A phenylalanine on a surface loop marks this site on the target, 5-formyltetrahydrofolate cyclo-ligase, and nearby helices add leucines and charged side chains. The binder is a 67-residue miniprotein with three helices. All structures and binding effects described here are computed rather than measured.

Target sequence: MATDHKDSIRQLVWPRLREVAFPDSRFHFDFSSFIADFHGSDAAIERLASLLCYTHAKVVFITPDNCLELLRLRALQDGKKVLVTTYAIRRGFWLLDPAIITTAEDRKLASLLDTMEKPGLGRHLTLAEMQQLDLRVDLMVTGTGAINQAGIRFGKGHGFFDLEWAMLSSIHVVNSSVPCVAVVHDCQVLDEELRPEVFDTVCDHIITPTQALEVQGSVHKPDCGILWGKLQPGMLEDIPPLQELQKVQEKC

Starting binder: ESLEYLLLSTWILLKRLEEILGTDEIKAMVKEVSFYADNVDKIDKDESEAVYEASKKRAEELENELR

Structure prediction before any mutation:
């Protein structure tokens, strides 16, 4: 049975998160509107960078979440390609290629979503272009509002990370062996038991400023694709790669 | 954690504060921290550590004023 976890996040997480979060430039401390960066995210990213799944990865998908800006910069410094989406996937997927982004200044600019879209930095990719490149992602990283110790993120329906997984897996850019890592503050890790829905992408690792937790046992990775009937209102109209995928899948 | 990495994490925080507050002080700190991060191998370690510590402390003071 699914439980409405908004009260858990509001009651258990947001008061503590307010003490450690950095404000967003648009939303300040309105955590219903963005995934926050926080004190110690640099330590969390250093822990992530020590994981074998990170050190072996050549191509990393990293969400636009505020706590992951430094990771996008670190990954470019480490010589990795970064696949990223814009906020709410409004302008789709972008590839940051360290072979093109070669100066310290350009790596800093590319790590910021607004400036990565400037000419000479990020390269916008359609799903078809990813297929033409035979792109393979070795690791996916996301922030979230809250997560339990089994790697299940709180929420309901397709979240943006789950849409990103579904689109990339539908075109074989990721497969079930690709690890998923959550970067959160310690206060965002809750003890509540959850059962993932068929479309929920469970994280293999939970990284905080103080811990690197590996989830034990099998971790659910969806193979159901986009459940078109379960999309929240407006998502199809607002997300160009979803439209692209729907059009491709309708040609059967 | 390497000193370059600590300077870069501070730069991220300052860029966000620059977008919120937009003061000449923060803009100057962004430029200074960026310069030290890009040149950490060429600059005296004690000097770079002092810039990191001062910039991090000031950034946290500004951020706490927004809480």
């Amino acid at each position: 049975m699914a439980t409405d976890h908004k009260d858990s996040i509001r009651q258990l997480v947001w008061p503590r998160l307010r003490e450690v979060a950095f404000p967003d430039s648009r939303f300040h401390f309105d955590f219903s509107s963005f995934i926050a960066d926080f004190h110690g995210s640099d330590a969390a990213i250093e822990r992530l960078a020590s994981l074998l799944c990170y050190t072996h990865a050549k191509v990393v998908f990293i969400t636009p979440d505020n706590c992951l800006e430094l990771l996008r910069l670190r990954a470019l410094q480490d010589g990795k390609k970064v696949l990223v989406t814009t906020y709410a996937i409004r302008r789709g997927f972008w590839l940051l290629d360290p072979a093109i982004i070669t100066t310290a200044e350009d790596r800093k600019l590319a790590s910021l979503l607004d400036t990565m879209e400037k000419p000479g930095l990020g390269r916008h990719l359609t799903l078809a272009e990813m297929q033409q490149l035979d792109l393979r992602v070795d690791l996916m990283v996301t922030g979230t509002g809250a997560i339990n110790q089994a790697g299940i993120r709180f929420g309901k329906g397709h979240g943006f990370f789950d849409l990103e997984w579904a689109m990339l897996s539908s075109i074989h850019v990721v497969n079930s062996s690709v690890p998923c890592v959550a970067v959160v503050h310690d206060c965002q890790v809750l003890d509540e038991e959850l059962r993932p829905e068929v479309f929920d992408t469970v994280c293999d690792h939970i990284i905080t400023p103080t811990q690197a937790l590996e989830v034990q046992g099998s971790v659910h990775k969806p193979d159901c694709g986009i459940l078109w009937g379960k999309l929240q209102p407006g998502m199809l109209e607002d997300i160009p790669p979803l439209q692209e995928l729907q059009k491709v899948q309708e040609k059967c | 954690e390497s000193l370059e990495y600590l300077l870069l994490s501070t730069w991220i925080l300052l860029k966000r504060l620059e977008e919120i507050l937009g003061t000449d002080e923060i803009k100057a700190m962004v430029k200074e921290v960026s310069f030290y991060a890009d040149n950490v191998d060429k600059i005296d370690k004690d000097e770079s550590e002092a810039v990191y510590e001062a910039s991090k402390k000031r950034a946290e003071e500004l951020e706490n004023e927004l809480r």

Each design makes one substitution in the template, meaning the best binder so far, and is compared with it.

## Design 1

Problem: What is the expected affinity change for the L8D variant?

Solution: A large decrease. L8, on binder helix 1, rests against target L73 and K108. Aspartate yields no reliable pose, probably because it puts a charge where a nonpolar contact was.

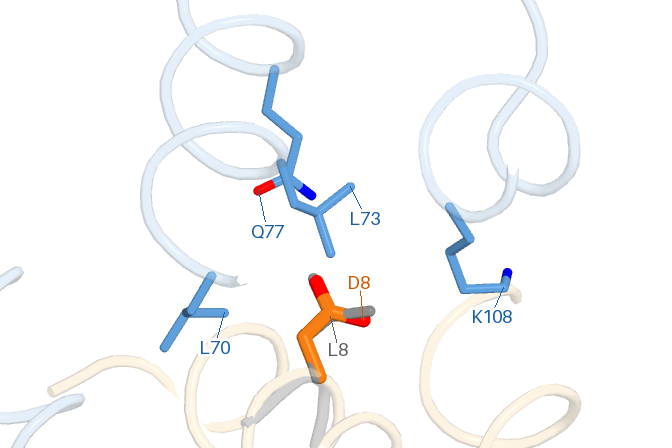
L8D is overlaid on the template pose, with the old side chain gray, the new one orange, and target residues including L73 and K108 blue. In every panel, a dashed line is a polar contact in that particular model; the text goes by what most predictions agree on, which may be fewer bonds.

## Design 2

Problem: Would K56R hurt how this binder sticks to the target?

Solution: No, it is predicted to help. K56, on binder helix 3, has no steady target contact. Arginine grazes target F22, and binder R67 gains a hydrogen bond to the target E19 backbone. Either may contribute. K56R joins the template.

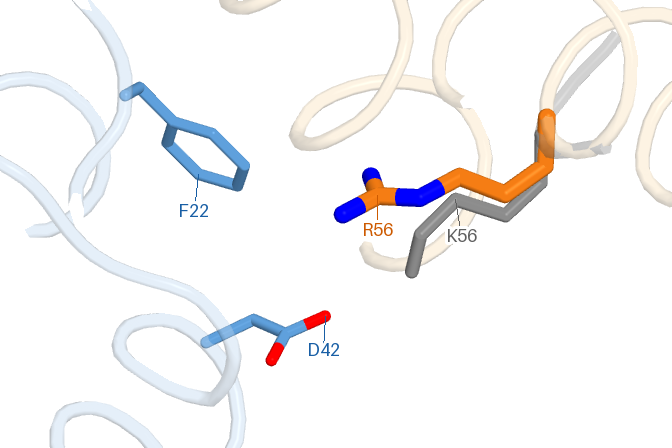
K56R is shown with target F22 and D42.

## Design 3

Problem: Would E63I hurt the binder's grip on the target?

Solution: Yes, predicted binding weakens sharply. E63, on binder helix 3, lies against target F22 and P23 and hydrogen-bonds to target H39. Isoleucine cannot make that bond, which may be why this variant finds no dependable pose.

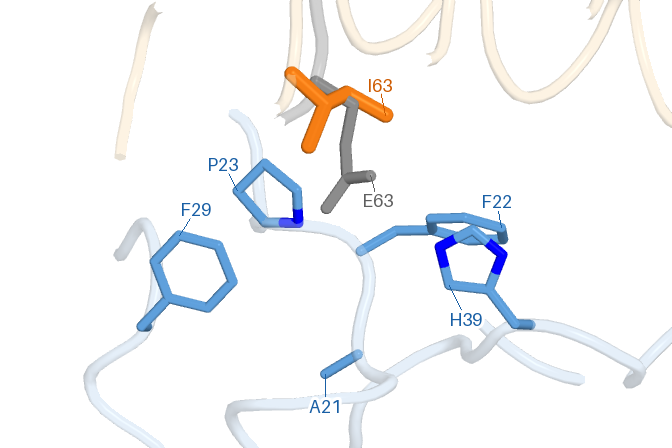
E63I is overlaid near target F22, P23 and H39.

## Design 4

Problem: Does Y5T weaken predicted binding?

Solution: Yes, greatly. Y5, on binder helix 1, contacts target R74 and Q77 and hydrogen-bonds to the latter. Threonine is probably too short to do the same, and the pose becomes uncertain.

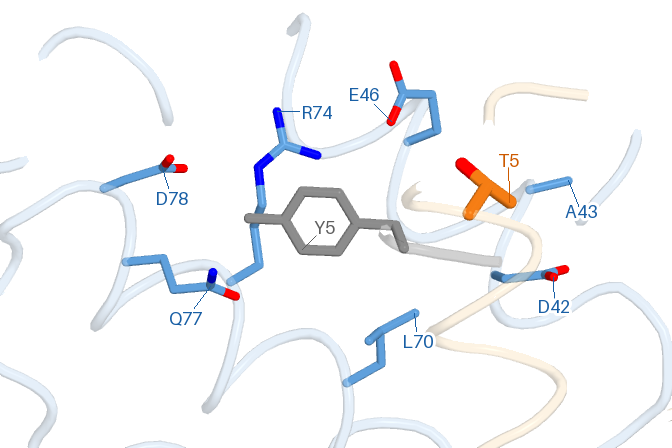
Y5T is overlaid near target R74 and Q77.

## Design 5

Problem: Is L6Q likely to strengthen binding?

Solution: No, predicted binding is much weaker. L6, on binder helix 1, only brushes target D42, so its contacts do not explain why glutamine leaves no convincing pose.

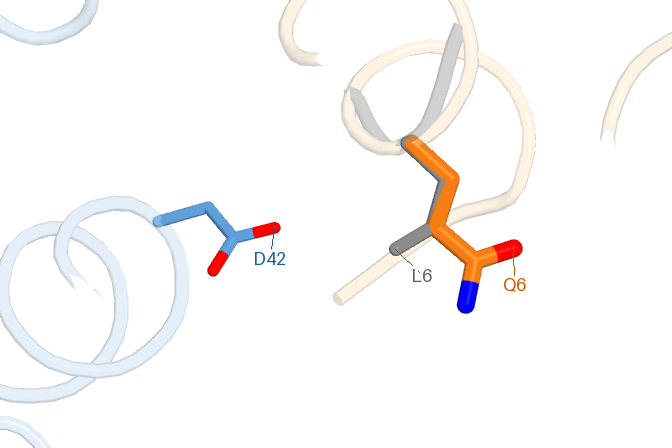
L6Q is overlaid near target D42.

## Design 6

Problem: What affinity change is expected for E1Y?

Solution: None to speak of. E1, at the binder's N-terminus, sits against the similarly charged target D42. Tyrosine removes that repulsion and meets target A43 and E46, while binder Y5 shifts from target R74 and Q77 to D42 and L70. Gains and losses may cancel, and the template stays.

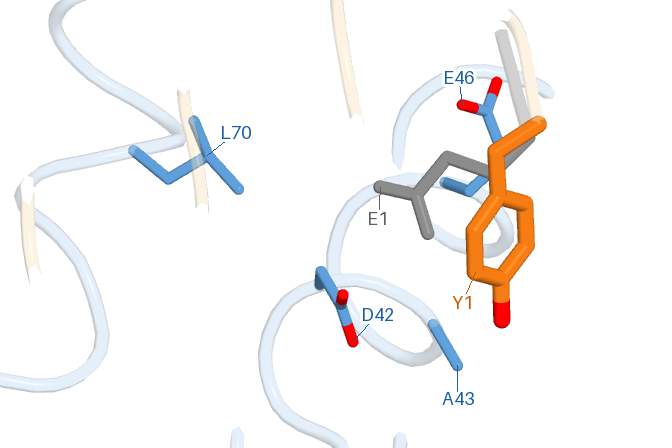
E1Y is shown with target D42, A43 and E46.

## Design 7

Problem: Would E1M hurt how the binder sticks?

Solution: No, it is expected to help. Methionine keeps the contact with target D42, without the repulsion, and adds target A43 and E46. Since tyrosine also removes the charge, the fit of this flexible side chain probably matters too. E1M is carried forward.

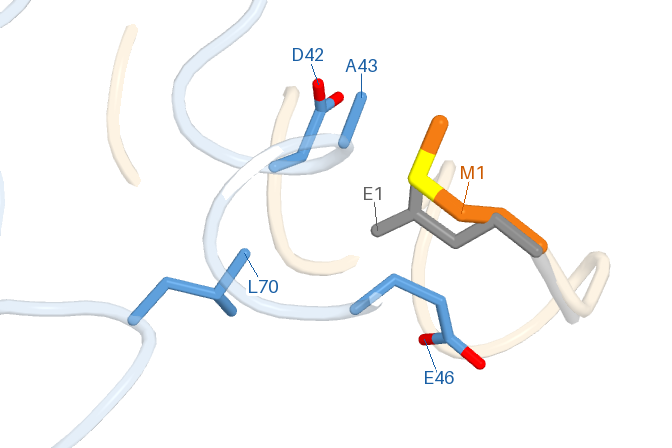
E1M is shown with target D42, A43 and E46.

## Design 8

Problem: Would S34D loosen the binder's grip?

Solution: Yes, a large loss is predicted. S34, on binder helix 2, hydrogen-bonds to target K108. Aspartate might seem to suit a lysine, yet it gives no reliable pose. Repulsion from target E105 and binder D38 is a plausible cause.

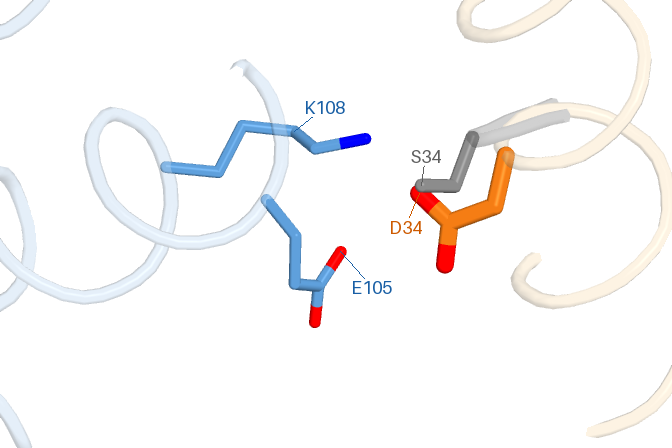
S34D is overlaid near target E105 and K108.

## Design 9

Problem: With M1 in the template, does Y5T weaken predicted binding?

Solution: Yes, severely again. Binder Y5 now leans on target L70, and threonine leaves the pose unresolved. The large ring seems useful in either arrangement.

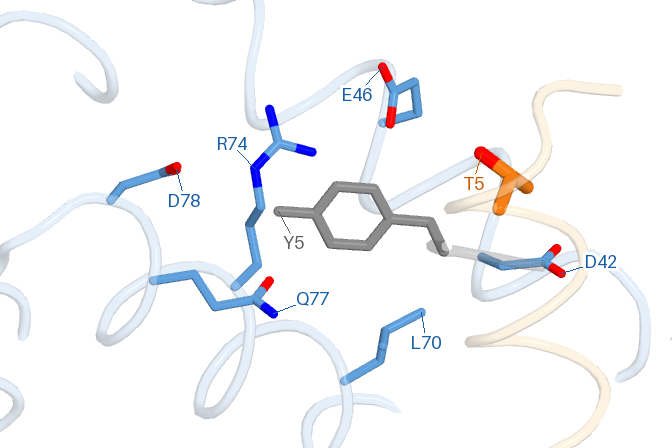
Y5T is overlaid near target D42, L70 and R74.

## Design 10

Problem: Is R16H likely to strengthen binding?

Solution: No, computed binding falls steeply. R16, on binder helix 1, forms salt bridges with target D37 and E69. Histidine, shorter and mostly neutral, probably cannot maintain them, and no clear pose emerges.

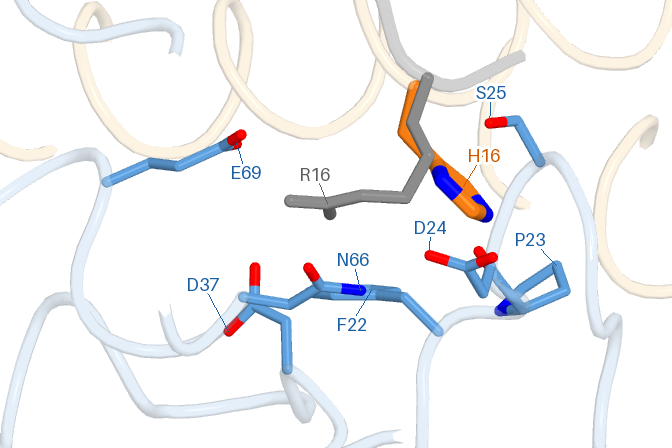
R16H is overlaid near target D37 and E69.

## Design 11

Problem: What is the expected affinity change for R16W?

Solution: A large decrease. Tryptophan offers bulk but no positive charge for target D37 and E69, and the binder cannot be placed with confidence. Size alone apparently does not satisfy this acidic patch.

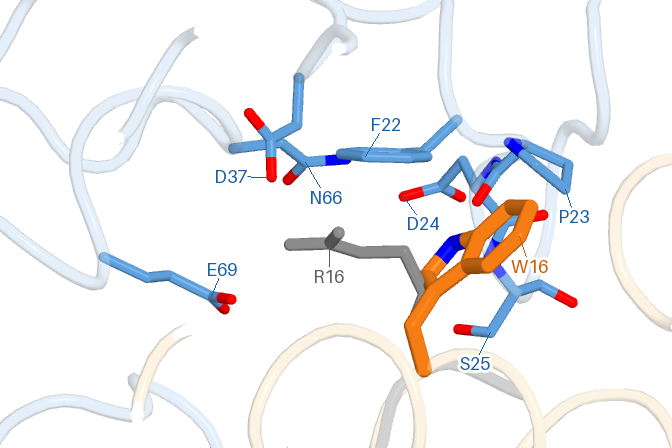
R16W is overlaid near target D24, D37 and E69.

## Design 12

Problem: Would K15R hurt how the binder sticks?

Solution: Yes, it is predicted to hurt badly. K15, on binder helix 1, only skims target L112. Arginine keeps the charge yet gives no trustworthy pose, a result the contacts do not explain.

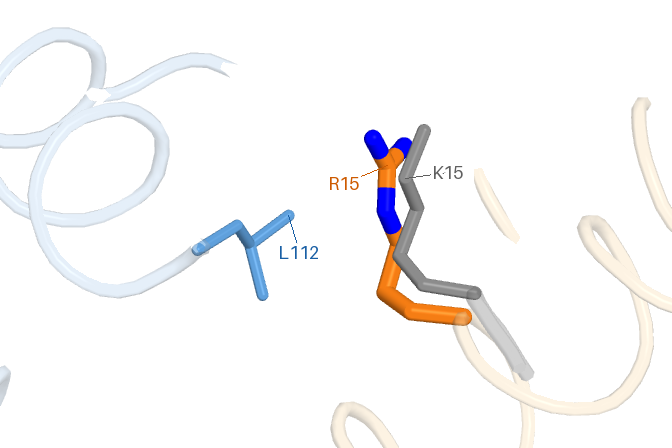
K15R is overlaid near target L112.

## Design 13

Problem: Would S9H hurt the binder's hold on the target?

Solution: Yes, modelled binding is far weaker. S9, on binder helix 1, nestles against target D42 and hydrogen-bonds to it. Histidine leaves the pose in doubt, perhaps because its ring is too large for the space.

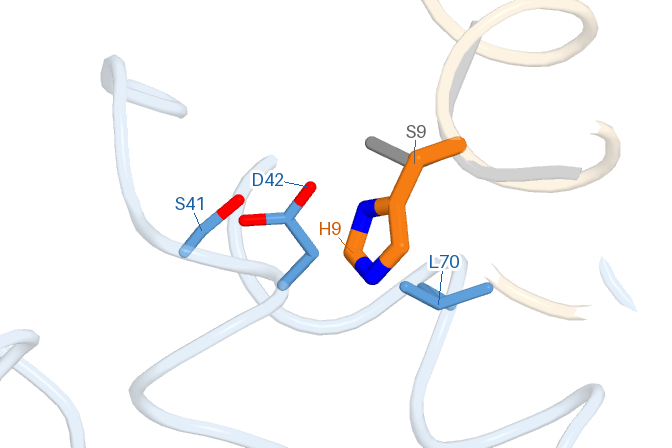
S9H is overlaid near target S41, D42 and L70.

## Design 14

Problem: On the current template, does E63I weaken predicted binding?

Solution: No, it strengthens it. Isoleucine keeps the contacts with target F22 and P23, whose nonpolar rings suit it, although binder positions 63 and 67 both lose hydrogen bonds to target H39. Binder R16 moves a salt bridge from target D37 to D24 and gains contact with target N66.

Only E1M separates this variant from Design 3, so the effect of a substitution can depend on a residue elsewhere. The contacts do not reveal how the two are linked. E63I joins the template.

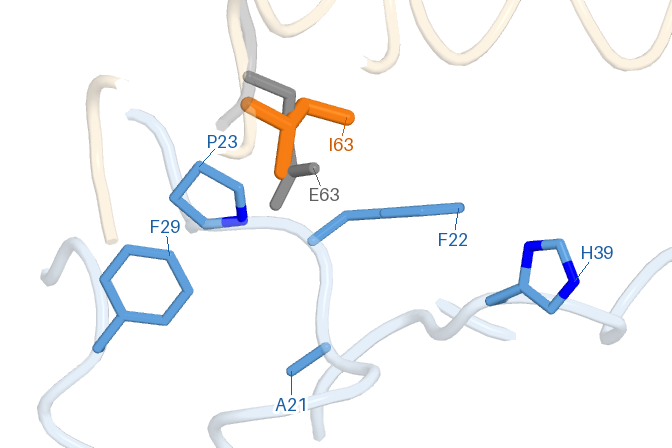
E63I is shown with target F22, P23 and H39.

## Design 15

Problem: Is R16S likely to strengthen binding?

Solution: No, a steep drop is predicted. Binder R16 now pairs with target D24 and E69 and touches P23 and N66. Serine gives no settled pose, presumably lacking both the reach and the charge.

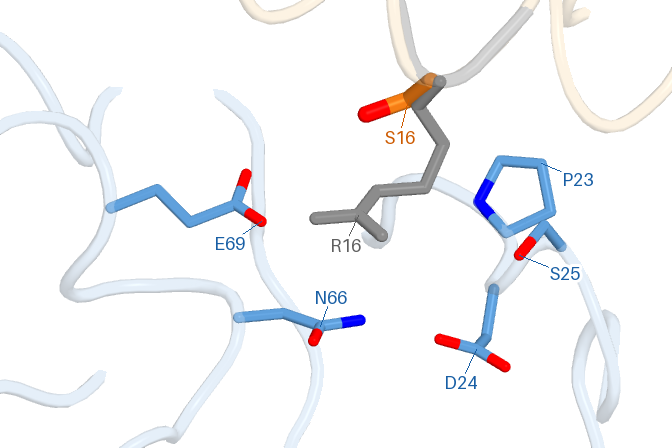
R16S is overlaid near target D24, N66 and E69.

## Design 16

Problem: What affinity change is expected for E19A?

Solution: Essentially none. E19, on binder helix 1, hydrogen-bonds to target S25 but lies near the acidic target D114. Alanine hardly reaches S25, and relief from repulsion may offset the lost bond. Other contacts shift too, with binder R16 leaving target D24 and N66 for D37. The template keeps E19.

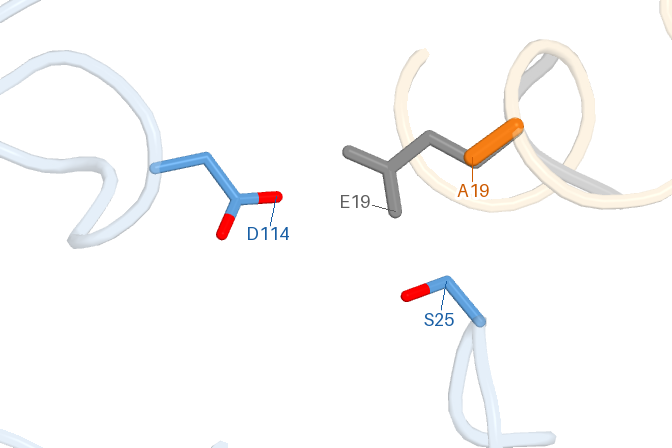
E19A is shown with target S25 and D114.

## Design 17

Problem: Would E4N hurt how the binder sticks?

Solution: Yes, it is predicted to hurt a great deal. E4, on binder helix 1, hydrogen-bonds to target Q77. The shorter, uncharged asparagine may fail to keep that bond, and the binder's placement becomes unreliable.

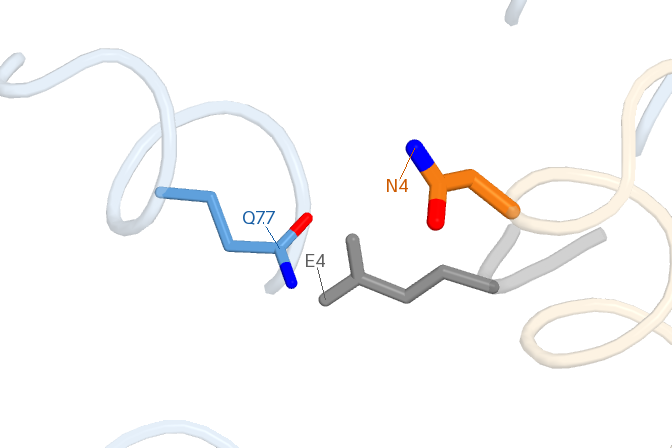
E4N is overlaid near target Q77.

## Design 18

Problem: Would L8I loosen the binder's grip?

Solution: Yes, predicted binding weakens. Isoleucine retains leucine's contact with target L73 but loses target K108, and binder R16 switches from target D24 to D37. The two side chains are isomers, so shape appears to matter alongside nonpolar character. The template keeps L8.

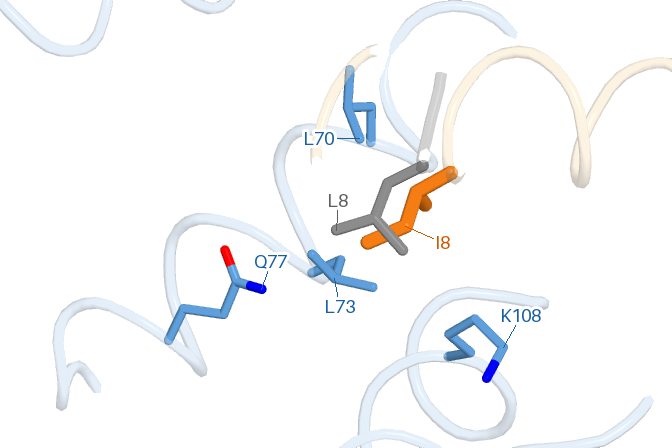
L8I is shown with target L73 and K108.

## The final design

Design 14 ranks best overall. It carries E1M, K56R and E63I and is predicted to bind far better than the starting binder.

Final binder: MSLEYLLLSTWILLKRLEEILGTDEIKAMVKEVSFYADNVDKIDKDESEAVYEASRKRAEELINELR

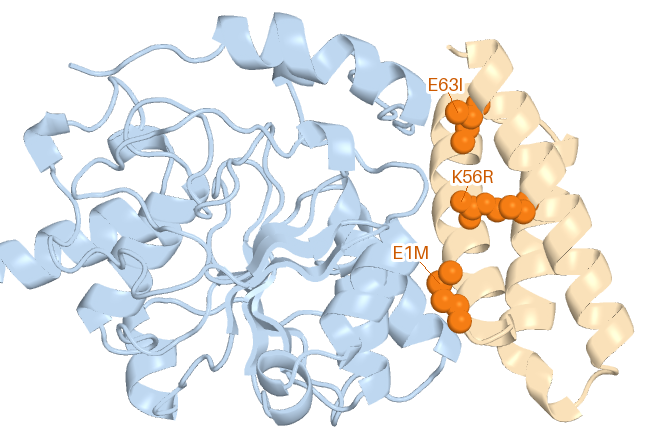
The whole complex shows the target in pale blue and the binder in pale orange, with the side chains of binder M1, R56 and I63 as orange spheres.

## What this target wants

The predictions favor an interface carried mainly by binder helix 1. It does best with a long, positive arginine at 16 for the acidic patch around target E69, leucine at 8 against target L73 and K108, and an aromatic tyrosine at 5. A small serine at 9 and glutamate at 4 supply hydrogen bonds to target D42 and Q77, respectively.

Around that helix, the predictions favor flexible, uncharged methionine at binder position 1, neutral serine at 34 beside target K108, and arginine at 56 near target F22. Nonpolar isoleucine at 63 suits target F22 and P23, but helps only in the design that also has M1.

They argue against aspartate at binder positions 8 and 34, a ring at 9, shorter side chains at 4 and 5, and loss of the charge at 16. They also favor keeping binder L6 and K15, where sparse contact with the target does not make substitution safe.